The surface that this nanobody covered on its target, a ChrR-like cupin domain-containing protein from Pseudomonadota, was a patch of short strand segments and adjoining loops. Small residues left backbone accessible there, among a few hydrophobic and charged side chains.

Target sequence: MVALTALLALPSSAGDGSAPEGFVEVPAHAVQWRPHPAVKGAEYAILLGRPDEAQPLVVRIKFPPRARVPPHTHLDARSYTVLAGQWQLGFGREFDTTRLITYEAGSFYRLPAGTPHFQMSGDAGAIIQIESMGPTGTRFFEQ

Starting nanobody: QVQLQESGGGLVQAGGSLRLSCAASGNISSIDDMGWYRQAPGKEREFVAAILGFDWKNYADSVKGRFTISRDNAKNTVYLQMNSLKPEDTAVYYCASGSKKYWGQGTQVTVSS

In silico complex, binder last:
């Protein structure tokens, strides 16, 4: 089977042309960017779910050029997709640019919960999409 | 393969303007992000401006308000409009794909005081 969906490609419940119950869409022009509370100059948009609930969560984040995210861990495992620009990842409890791995647009990685890591956007910035199963959480290391 | 060709550089007085062009050819469907970088003699190449996916434009602090990046998809060309030029803008300007896999040969911009 080429599709991951079951062979039951059933029509949606919306037989009158309306969207089916449970359908969620966010066209590109409708993404609502809001200032990110923790990363200066960054903006985020929640496309699906809520951070504090046990359900699928989809978030996009725009990072300005060379934005740094200090070493931290997440309560939740996270899948990262780089939509634009370059996104850099390093492992450990100390920020070290020499240990950053650079991911280009189109790249994907999944980070296990509890993994100490730090990140940085490239020279031109980055847009990433993060997918996880909530509830989410972040804990920064001191320094 | 992708080929990038800059044009539009030259000599200009301080306060003047120039418009750089970067024409892309070859397998251009594989590139979405495009940017401009510059390198002055004895200095490292530095970021100037980029146009990313979702038509998101970013600029180095040193050029904000003076430079504008734009794209004409029908011509596969990215532009850098440079206004209010200063002697410190003197450099070789390069266009590059977002991955920095493809670079143009560079075009010289010289701003006289």

Every structure was computed, and every outcome is a prediction about binding rather than a measurement. Numbering runs sequentially along each chain, not by an antibody scheme.

At the start, the binder's CDR2 loop made most of the contacts. L52 lay against target A124, F54 against L83 and I127, and W56 against K62, F63 and I127, while N58 touched P65 and hydrogen-bonded to the A124 backbone. Elsewhere on the binder, framework F47 covered target D123 and A124, D33 in CDR1 hydrogen-bonded to the G85 backbone, and K100 in CDR3 formed a salt bridge with D123. This was the first working design, the best so far, on which each trial built.

## Trial 1: neighbours in CDR3

G98N+S99D scored below the working design and was dropped. Both binder residues had only grazed target Q86 and E104, and the variant could not be placed reliably on the target. An aspartate near E104 may have been repelled, or the loop may have needed glycine's flexibility.

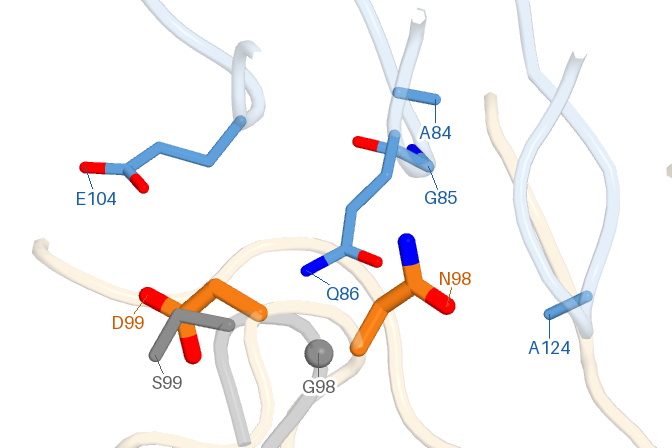
G98N+S99D near target Q86 and E104, with old side chains in gray, new ones in orange and target residues in blue. Here and below, any dashes link polar atoms that lie close in one sampled model; the description keeps to bonds found in a majority of the models.

## Trial 2: positions 99 and 100

S99D+K100G gave a large predicted loss and was discarded. No dependable pose emerged. Glycine could not replace the lysine's salt bridge to target D123, and the pair of mutations made CDR3 more negative beside the acidic D123 and E104, a plausible source of repulsion.

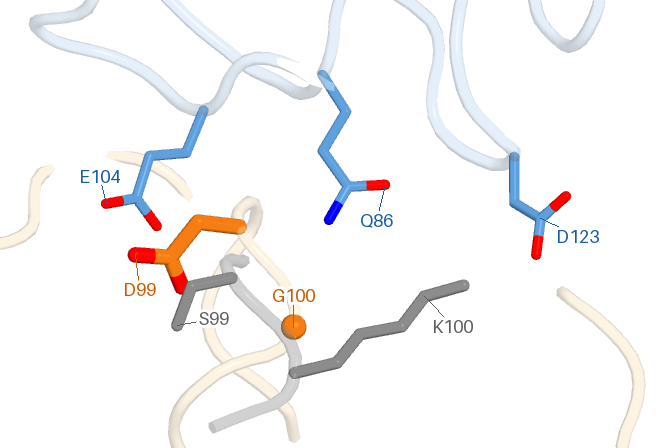
S99D+K100G with target Q86, E104 and D123.

## Trial 3: either side of CDR2

A50I+N58R ranked far lower and was not kept. Binder A50 had just reached target A124, while N58 had bonded to its backbone and rested on P65. The new binding mode was uncertain, but both replacements were larger and may have crowded this close approach.

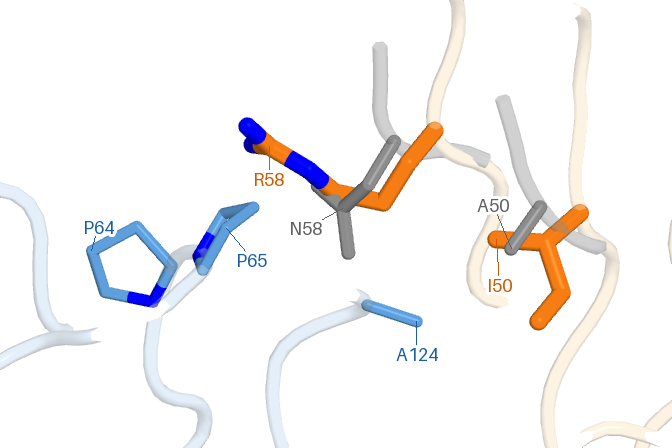
A50I+N58R beside target P64, P65 and A124.

## Trial 4: CDR1 and CDR2

With D33R+L52M, predicted affinity fell sharply, so the working design stood. The model settled on no clear complex. Long, positive arginine was unlikely to reproduce D33's hydrogen bond to the target G85 backbone, and flexible methionine may have fitted A124 less well than leucine.

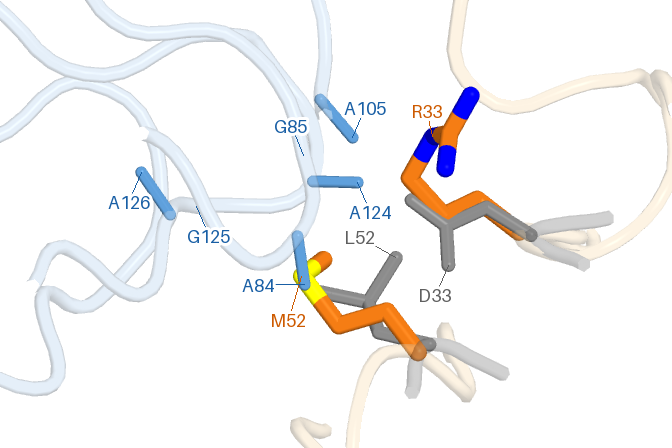
D33R+L52M near target A84, G85 and A124.

## Trial 5: positions 54 and 100

F54N+K100R scored higher and became the working design. Binder N54 gave up the phenylalanine's packing on target L83 and I127. R100 left D123 to lie along Q86 and E104, forming a salt bridge with the latter. L52 shifted from target A124 to A84, W56 added P64, and D33 lost its bond to G85. The binder seemed to have resettled, and neither mutation could take the credit alone.

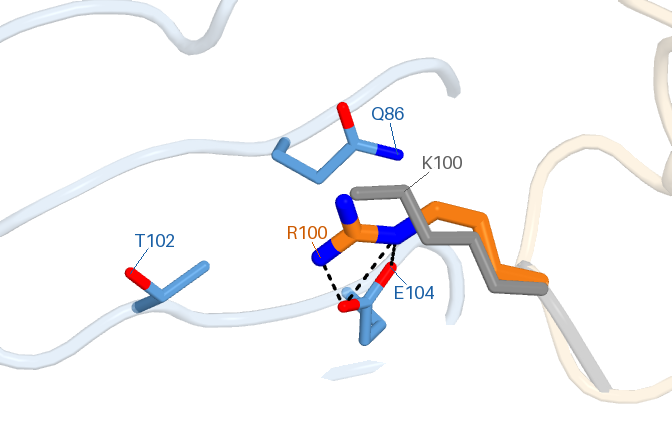
K100R with target Q86, T102 and E104, the two designs superimposed.

## Trial 6: CDR1 and CDR3

D32N+G98H weakened the modelled interaction and was set aside. Binder N32 newly touched target A84 and bonded to the L83 backbone, D33 recovered its bond to G85, and L52 gained A124 and A126. However, H98 lost the glycine's backbone hydrogen bond to target Q86, and R100 lost its packing on Q86 and its salt bridge to E104. The CDR3 losses apparently outweighed the gains.

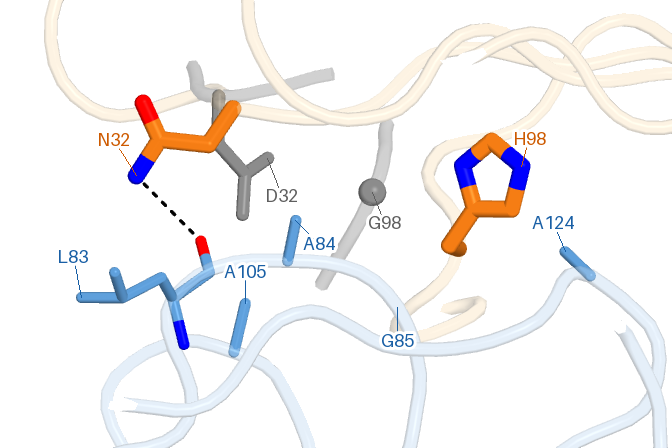
D32N+G98H near target L83, A84 and G85.

## Trial 7: positions 59 and 98

Y59R+G98Q scored far below the working design and went no further. Binder position 59 had no lasting target contact either way. Q98 exchanged the glycine's bond to target Q86 for packing on A84 and a bond to the G85 backbone. That trade did not explain so large a predicted loss.

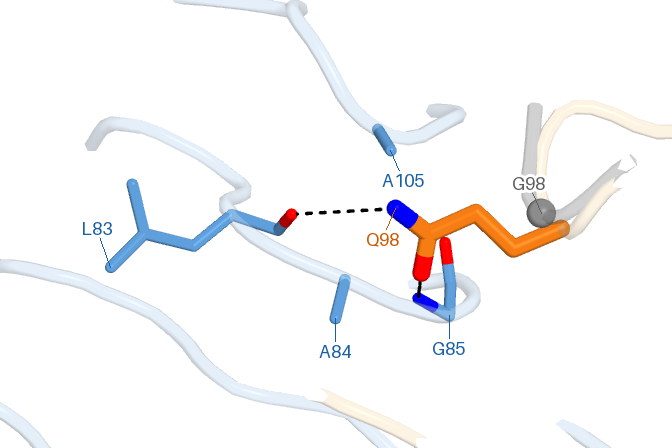
G98Q with target L83, A84, G85 and A105.

## Trial 8: two smaller residues

L52S+R100G brought a steep fall in predicted affinity and was rejected. Binder L52 had covered target A84, G85 and G125, and R100 had held Q86 and E104. The variant had no trustworthy pose, probably because serine offered little hydrophobic surface and glycine offered no charge.

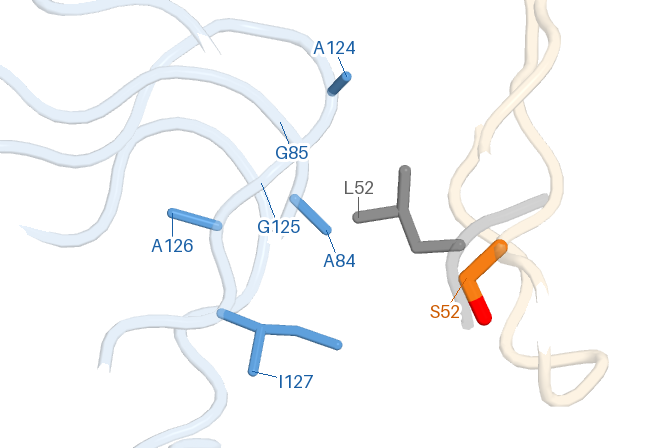
L52S near target A84, G85 and G125, the two designs superimposed.

## Trial 9: positions 31 and 56

I31N+W56Y produced a predicted gain, and both mutations were carried forward. Binder position 31 made no stable target contact before or after. Y56 gave up target P64 but kept the packing on K62, F63 and I127, and added a hydrogen bond to the F63 backbone. Tyrosine's combination of a ring and a hydroxyl plausibly suited this site, although it was not tested alone.

Meanwhile, binder D33 gained target A84 and regained its bond to G85, and L52 moved from A84 back to A124. G98 lost its bond to Q86, and R100 stopped packing on Q86 but held a hydrogen bond to it.

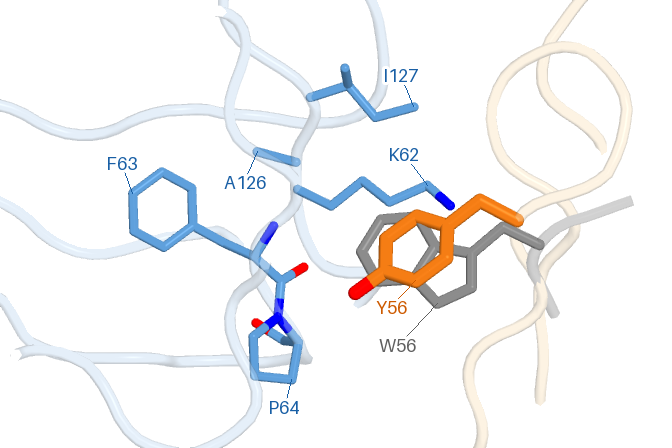
W56Y with target K62, F63, P64 and I127.

## Trial 10: two lysines

Y56K+R100K ranked much lower, leaving the working design unchanged. The complex could not be modelled with confidence. Lysine at binder position 56 removed the ring that had rested on target K62, F63 and I127, and may have been repelled by K62. The arginine that had bonded to Q86 was replaced too.

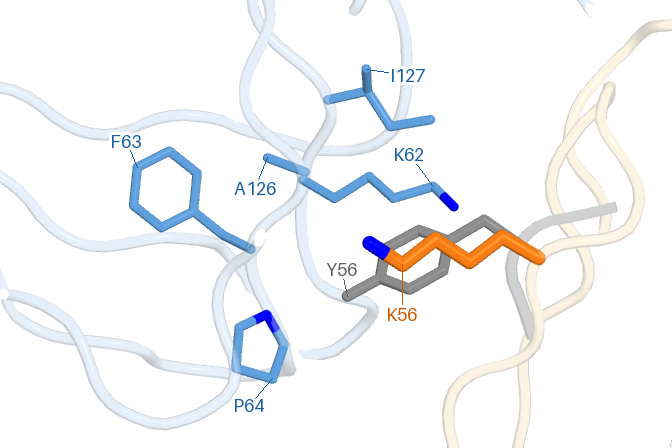
Y56K near target K62, F63 and I127, the two designs superimposed.

## Trial 11: positions 54 and 100 again

With N54G+R100K, predicted affinity rose, and the variant became the working design. Neither asparagine nor glycine at binder position 54 held the target, though glycine may have eased the CDR2 turn. K100 traded the arginine's hydrogen bond to Q86 for the original salt bridge to D123. Since R100K was tolerated here, Y56K was the likelier cause of the loss in trial 10.

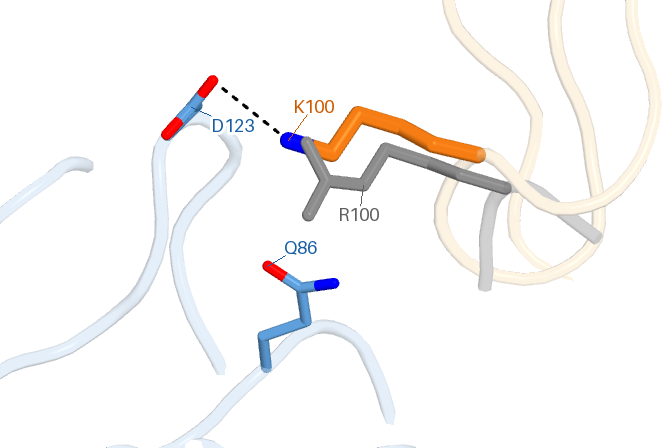
R100K with target Q86 and D123.

## Trial 12: positions 56 and 99

Y56V+S99Q made the modelled interaction weaker and was not adopted. Binder V56 still reached target K62 and I127 but lost both packing and hydrogen bonding to F63, whose backbone N58 now engaged. Q99 exchanged the serine's bond to the G85 backbone for packing on E104 and a bond to the A105 backbone. These substitutes apparently did not make up for what tyrosine and serine had supplied.

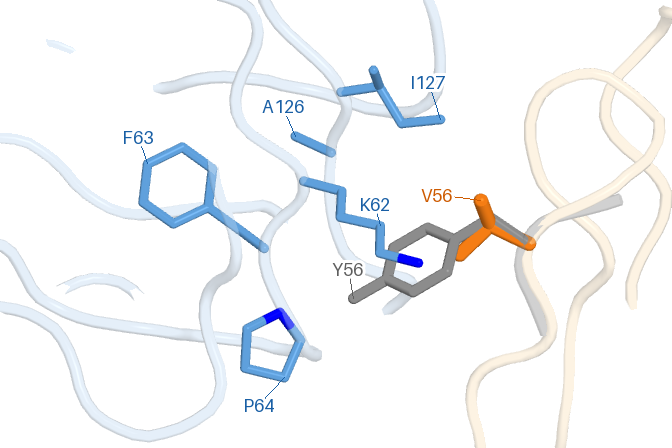
Y56V with target K62, F63 and I127.

## Trial 13: positions 52 and 100

L52W+K100H led to a large predicted loss and was abandoned. No reliable placement was found. Binder L52 had fitted against target G85, A124, G125 and A126, where tryptophan was probably too bulky. Histidine, shorter than lysine and mostly neutral, was a poor candidate for the D123 salt bridge.

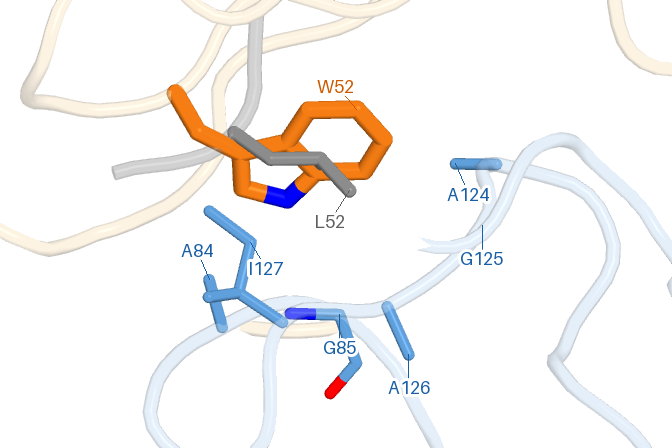
L52W near target G85, A124, G125 and A126, the two designs superimposed.

## Trial 14: two aromatic rings

G53F+K100Y scored well below the working design, a large drop, and was not retained. Binder G53 had only brushed target A84, whereas F53 rested on I127. Y100 lost the D123 salt bridge and scarcely reached Q86 and A124. L52 left G85, G125 and A126 and picked up A84, while A50 and N58 gained packing on A124. The new hydrophobic contacts seemingly could not offset the lost charge pair and the displaced leucine.

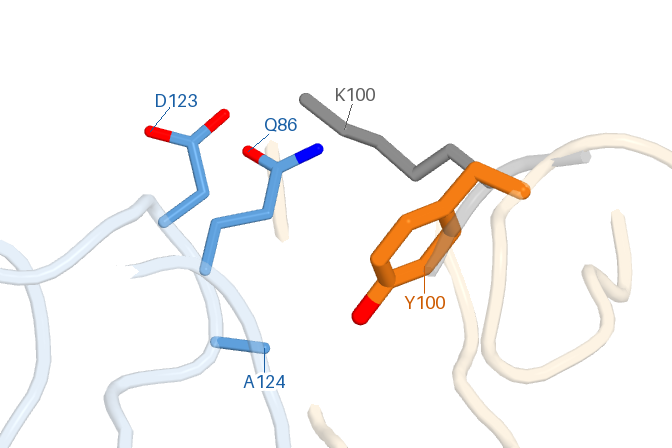
K100Y with target Q86, D123 and A124.

## Trial 15: positions 50 and 58

For A50D+N58I, predicted affinity fell greatly, and the working design stayed. The pose was again unresolved. Isoleucine's side chain could not make N58's hydrogen bond to the target A124 backbone, and D50 may have buried a charge beside A124. As in trial 3, the two positions changed together, so their effects could not be separated.

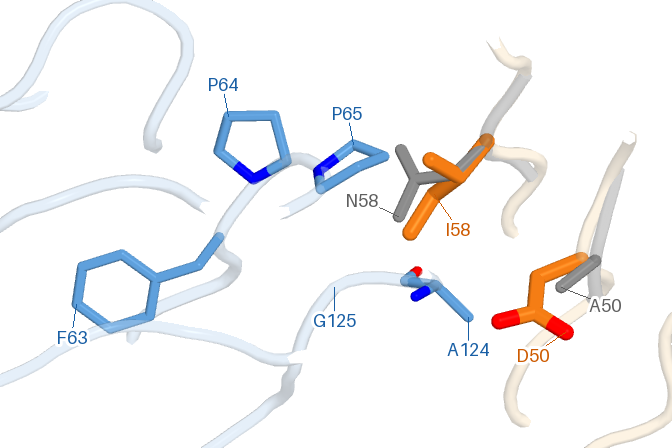
A50D+N58I near target P65 and A124, the two designs superimposed.

## What the target wanted

The best design was the one from trial 11. It differed from the start by I31N+F54G+W56Y, ranked far higher, and had a confidently predicted interface.

Final nanobody: QVQLQESGGGLVQAGGSLRLSCAASGNISSNDDMGWYRQAPGKEREFVAAILGGDYKNYADSVKGRFTISRDNAKNTVYLQMNSLKPEDTAVYYCASGSKKYWGQGTQVTVSS

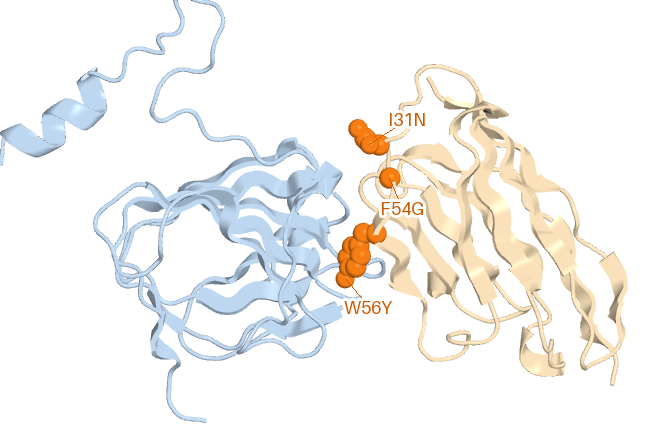
The whole final complex, with the target in pale blue, the binder in pale orange and the side chains that differ from the start as orange spheres.

The predictions favored close packing combined with hydrogen bonds to the target's backbone. At binder position 56 they favored an aromatic residue, best tyrosine, against target K62, F63 and I127. At 52 they favored a medium-sized hydrophobe, leucine, over G85 and A124 to A126, with F47 covering D123 and A124. Short polar side chains supplied further backbone bonds: D33 and S99 to target G85, and N58 to A124. Position 100 suited a long positive side chain, finally lysine paired with D123. Positions 31 and 54 needed no direct contact.

The predictions disfavored designs that removed the charge at binder position 100 or the ring at 56, replaced D33, L52 or N58, enlarged A50, G53 or G98, or placed an acid at 99 near target E104. Because every trial paired mutations, these preferences at single positions remained inferences.